# Changing a nanobody against a Centruroides ribonuclease P subunit

The target was ribonuclease P protein subunit p14-like, from Centruroides.

Target sequence: MEFLEEASPYKDKEFCYLDVFLEFDRNYENEIDENHFKCIVVQALQQMFGIVGSAIDIDVLKYREEDRRAFLRCPGKKVEKVRIALTIFSSYENVNCCFRINKVTPDLTSLSKNT

Starting nanobody, numbered sequentially: QVQLQESGGGLVAAGGSLRLSCAASGNISEIVAAGWYRQAPGKERELVASISLEGVTNYADSVKGRFTISRDNAKNTVYLAMASLKPEDTAVYYCAALDLSSITFGMNLGTDFAYWGQGTQVTVSS

Structures and outcomes here were computed, not measured, so every verdict on binding reflects how a predicted interface scored.

## 1. I103V/T104M/L109Q

The mutant I103V/T104M/L109Q, all in CDR3, scored far below the starting design and had no reliable pose. Binder Ile103 had packed against target Lys62 and Phe71, with a backbone hydrogen bond to Lys62, while binder Thr104 only grazed that lysine. Binder Leu109 had rested on target Leu108 and Thr109, in a helix. Polar glutamine may suit that partly greasy surface poorly, but the three changes could not be separated.

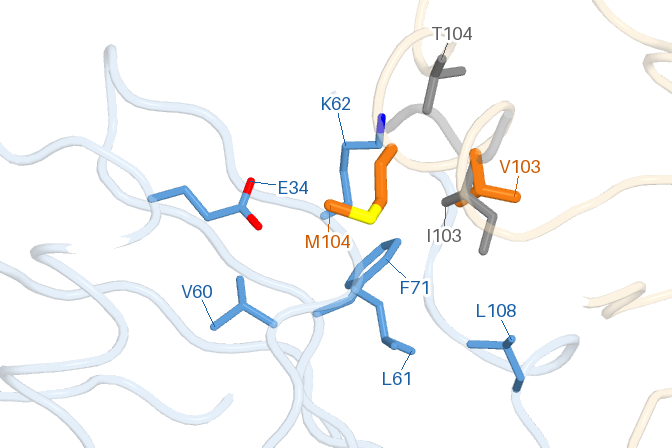
I103V and T104M laid onto the earlier pose near target Lys62 and Phe71, with old side chains gray, new ones orange and target residues blue. Only one of the repeated predictions is pictured each time, with dashes for its possible hydrogen bonds; only those that persist from model to model count as bonds in the text.

## 2. I103A

Alone, I103A scored about level with the starting design and was not kept. Alanine lost the packing on target Lys62 and Phe71 but retained the backbone hydrogen bond. Binder Leu100 gained packing and its own backbone bond to Lys62, which may have compensated. The isoleucine side chain thus seemed dispensable.

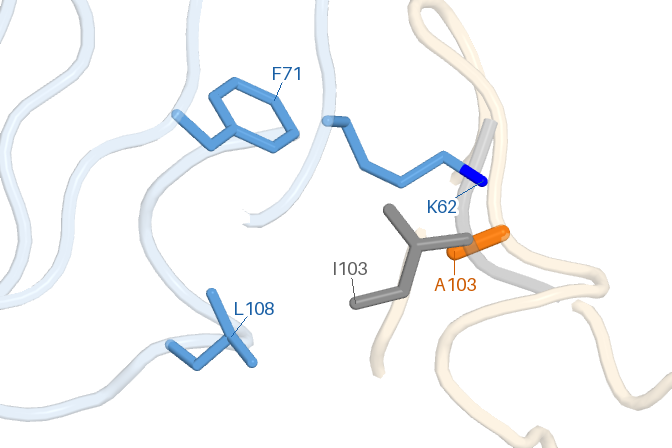
I103A beside target Lys62, Phe71 and Leu108.

## 3. A33L/S52T/L109V

Combining A33L, S52T and L109V gave a score far below the starting design, with no dependable pose. Binder Ala33 in CDR1 and Ser52 in CDR2 had both brushed target Thr109, and Ser52 also brushed target Asp107. Larger residues might have crowded this spot, or the shorter valine might have fallen short of the target helix.

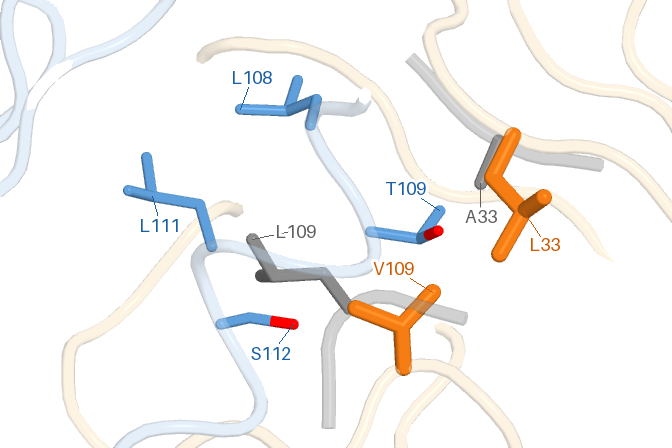
L109V and A33L near target Leu108, Thr109 and Ser112.

## 4. L53F/F105I/N108I

L53F/F105I/N108I scored far below the starting design and could not be placed with confidence. Binder Leu53 and Asn108 had made only glancing contacts. Binder Phe105, however, had lain across target Lys62, Tyr63, Arg64, Arg69, Ala70 and Phe71, all in strands. Isoleucine is hydrophobic but lacks a broad, flat ring, making that change the likeliest, though unproven, cause.

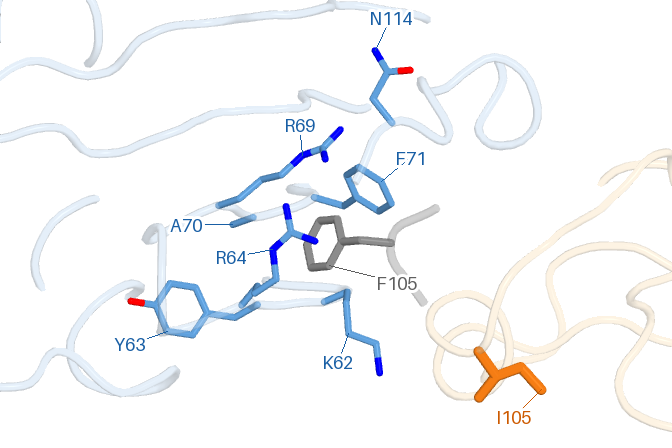
F105I laid onto the earlier pose among target Lys62, Arg64, Arg69 and Phe71.

## 5. I103G/G106A/L109E

With I103G/G106A/L109E, the score fell far below the starting design and the pose became uncertain. Glycine could have loosened CDR3 where it bonded to target Lys62, while alanine restricted binder position 106, which had skimmed target Lys113 and Asn114. Glutamate also brought a charge to the site against target Leu108. Any of these might have contributed.

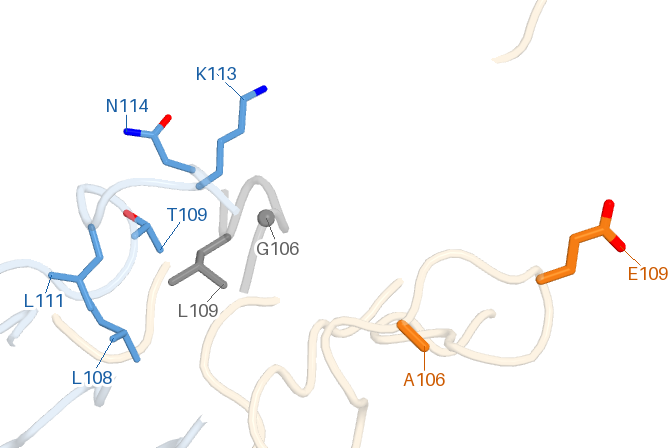
L109E and G106A laid onto the earlier pose near target Leu108, Thr109, Lys113 and Asn114.

## 6. E54D/N108D

The pair E54D/N108D scored above the starting design and became the best design so far. In CDR2, the shorter Asp54 kept the hydrogen bond and packing with target Tyr17 and added a hydrogen bond to the backbone of target Leu108. It stopped packing on target Asp107 but remained near that like charge.

In CDR3, Asp108 grazed target Ser112, where asparagine had grazed target Lys113, and binder Leu109 gained a backbone hydrogen bond to Ser112. The new bonds plausibly explained the gain, though neither change was tested alone.

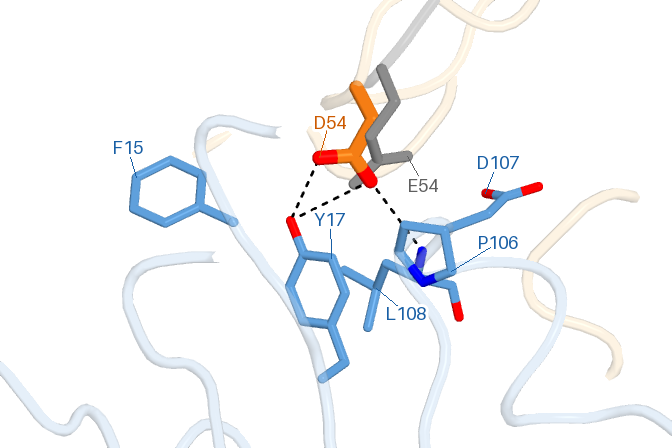
E54D beside target Tyr17, Asp107 and Leu108.

## 7. F105D

The single change F105D scored far below the best design so far, leaving no credible pose. Although target Lys62, Arg64 and Arg69 are positively charged, a negative side chain was no substitute for the binder's ring. Lysine and arginine have long hydrocarbon stems, and these, with target Phe71, probably formed a surface that needed broad nonpolar cover. That reading also fitted the earlier mutant containing F105I.

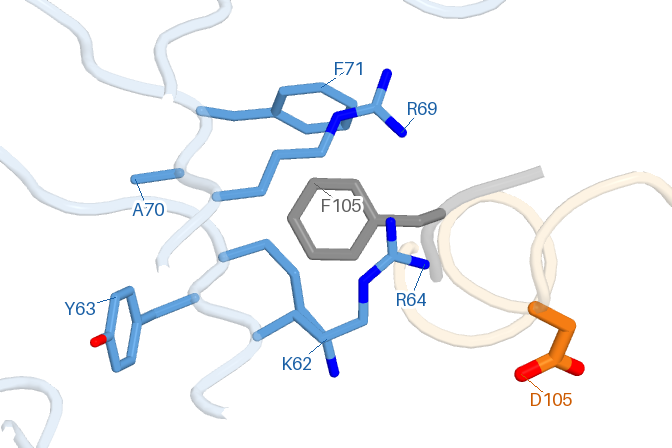
F105D laid onto the earlier pose among target Lys62, Arg64, Arg69 and Phe71.

## 8. V56P/D108G/G110R

V56P/D108G/G110R landed far below the best design so far, without a trustworthy pose. Binder Val56 had packed on target Asp107, and proline may have distorted CDR2 there. Binder Asp108 and Gly110 had lightly touched target Ser112 and Thr109, respectively. Added flexibility at the first or a bulky arginine at the second could also have upset the fit.

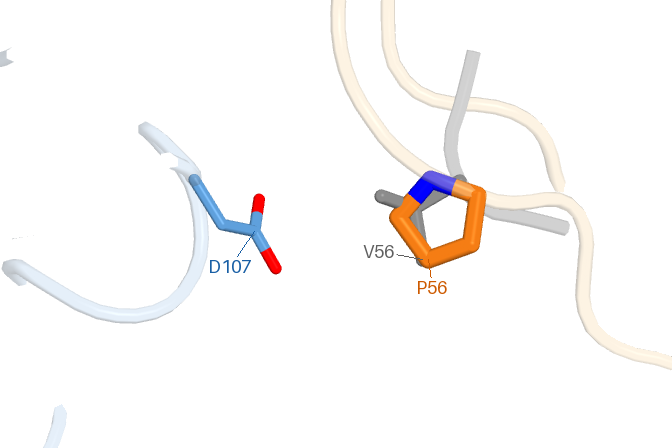
V56P laid onto the earlier pose beside target Asp107.

## 9. V32F/I103Y/L109Q

The mutant V32F/I103Y/L109Q scored far below the best design so far, and its placement was unresolved. Binder Val32 and Leu109 had both packed on target Leu108, while binder Ile103 lay against target Leu61 and Lys62. The aromatic rings may have been too large for these sites, and glutamine again replaced a hydrophobic contact with the helix.

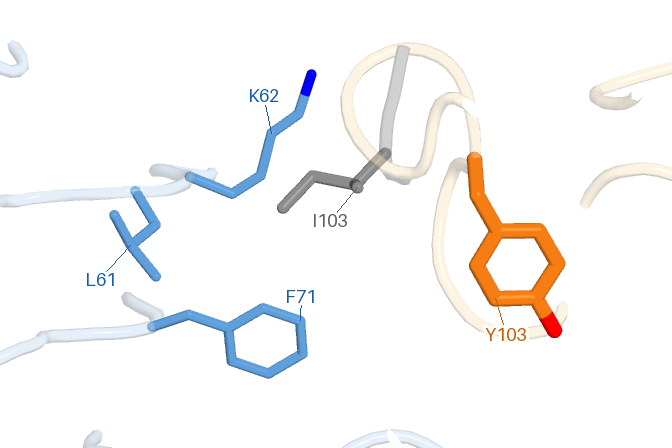
I103Y laid onto the earlier pose near target Leu61, Lys62 and Phe71.

## 10. I31L/S102T/G110A

Together, I31L/S102T/G110A scored above the best design so far and were carried forward. Binder positions 31 and 102 had no consistent target contact before or after. Binder Ala110 kept glycine's light touch on target Thr109 and added one on target Ser112. Elsewhere, binder Ser52 gained a hydrogen bond to target Asp107. Subtle loop reshaping was possible, but the contacts did not show which change mattered.

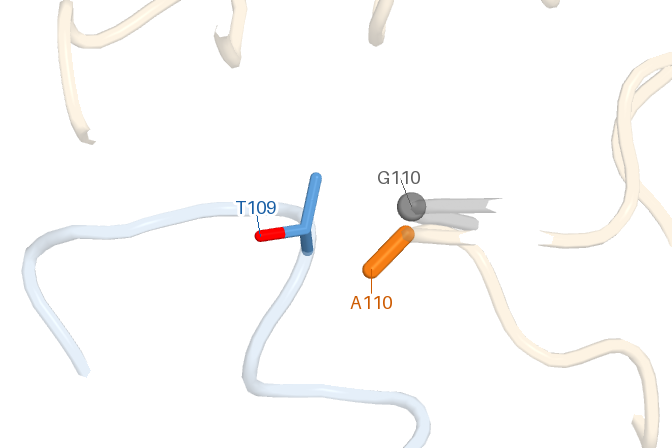
G110A beside target Thr109.

## 11. D54E/D108N/A110G

The reversions D54E/D108N/A110G scored far below the best design so far. Binder Glu54 still bonded to target Tyr17 and sat near the charge of target Asp107, but lost the packing on Asp107 and the hydrogen bond to the target Leu108 backbone. Binder Asn108 still grazed target Ser112, whereas Gly110 no longer did. The backbone bond had now come and gone with aspartate, suggesting that the shorter acid fitted better, although the other reversions may have shared in the drop.

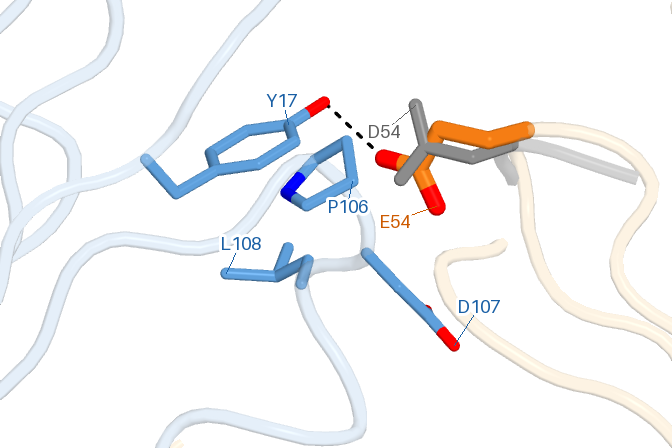
D54E beside target Tyr17, Asp107 and Leu108.

## 12. S52G/I103W/A110G

S52G/I103W/A110G scored far below the best design so far and yielded no convincing pose. Glycine at binder position 52 removed the hydroxyl available to bond with target Asp107, and Gly110 gave up a methyl group near the target helix. Tryptophan may have overfilled the space by target Lys62 and Phe71, where alanine had sufficed.

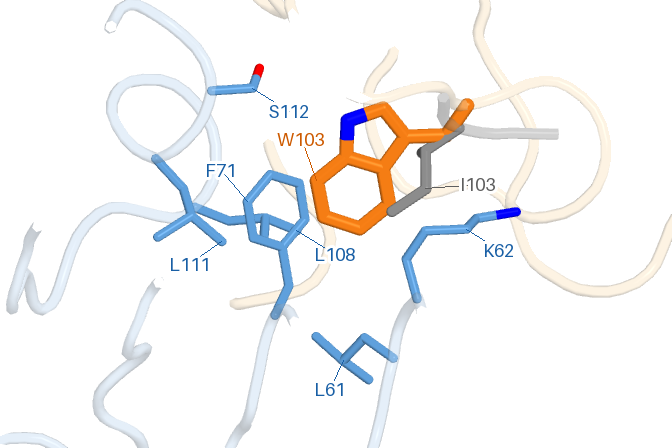
I103W near target Leu61, Lys62, Phe71 and Leu108.

## 13. A33N

On its own, A33N scored above the best design so far and was kept. Binder Ala33 had hardly reached target Thr109, but asparagine packed against it, with no new hydrogen bond seen. A modestly larger, polar side chain probably filled the space beside the threonine. Leucine here had been part of a far poorer mutant, but its companion changes prevented a direct comparison.

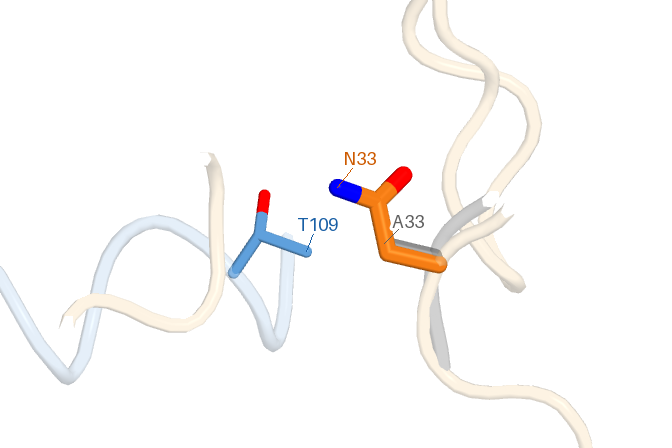
A33N beside target Thr109.

## 14. V56H/M107D/L109G

For V56H/M107D/L109G, the score was far below the best design so far, and no firm pose emerged. Glycine removed the binder Leu109 side chain, which had packed on target Leu108, Thr109 and Ser112. That was a plausible cause, but histidine also added bulk against target Asp107, and aspartate put a charge where binder Met107 had brushed target Ser112.

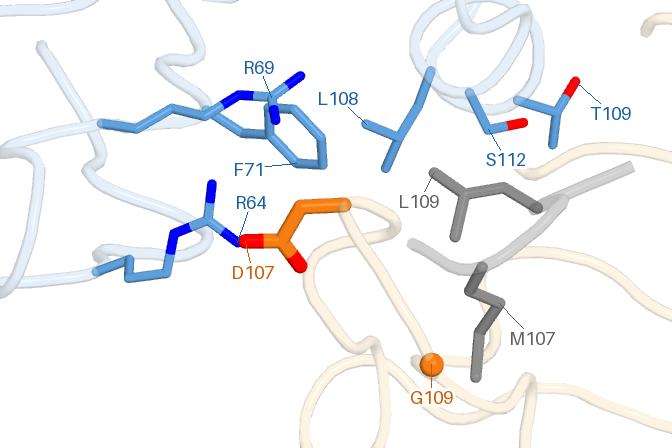
L109G and M107D laid onto the earlier pose near target Leu108, Thr109 and Ser112.

## 15. A110G

A110G scored about even with the best design so far and was not adopted. Binder Gly110 touched target Thr109 and Ser112 lightly, just as alanine had. The methyl group seemed to matter little here, hinting that other changes drove the earlier results involving this position, although those mutants lacked binder Asn33.

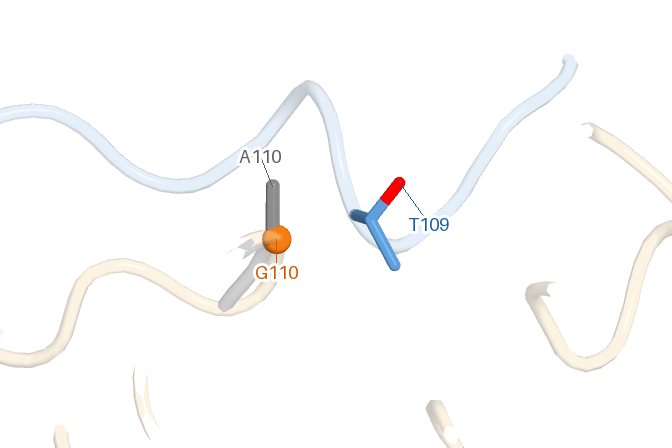
A110G beside target Thr109.

## The final design

The best design overall came from mutant 13. It carried I31L/A33N/E54D/S102T/N108D/G110A and scored far above the start, with a confidently predicted interface.

Final sequence: QVQLQESGGGLVAAGGSLRLSCAASGNISELVNAGWYRQAPGKERELVASISLDGVTNYADSVKGRFTISRDNAKNTVYLAMASLKPEDTAVYYCAALDLSTITFGMDLATDFAYWGQGTQVTVSS

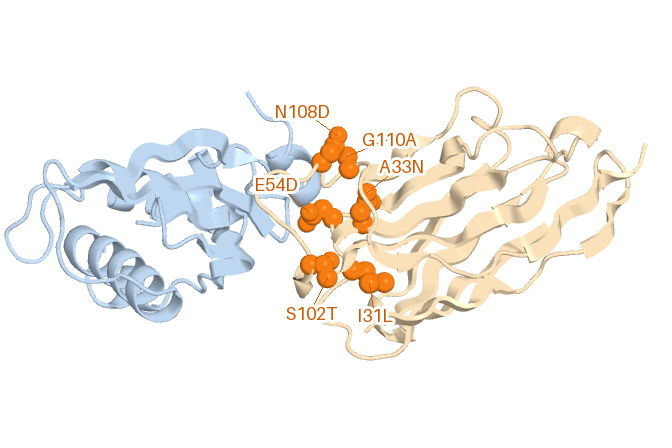
The whole final complex, with the target pale blue, the binder pale orange and side chains that differ from the start as orange spheres.

## What this target wants from a binder

On the target's strands, the predictions favored a broad aromatic side chain at binder position 105, covering Lys62, Arg64, Arg69, Phe71 and their neighbors. Binder position 103 supplied a backbone bond to target Lys62 and accepted either isoleucine or alanine. Binder Leu100 on target Leu61, and the salt bridge from binder Glu30 to target Arg73, persisted but were never tested.

Around the target's helix, the favored design placed hydrophobic Val32 and Leu109 against target Leu108, and a medium-sized polar residue, Asn33, against target Thr109. In CDR2 it used compact side chains: Asp54 bonded to target Tyr17 and the Leu108 backbone, Ser52 bonded to target Asp107, and Val56 packed on Asp107. Binder Asp108 accompanied Asp54 without being tested alone, and either alanine or glycine served at binder position 110.

The clearest thing to avoid, by these predictions, was trading binder Phe105 for a small acid. Replacing binder Leu109, putting large rings at binder positions 32 or 103, and returning to glutamate at binder position 54 also looked unfavorable, though each was tried only alongside other changes.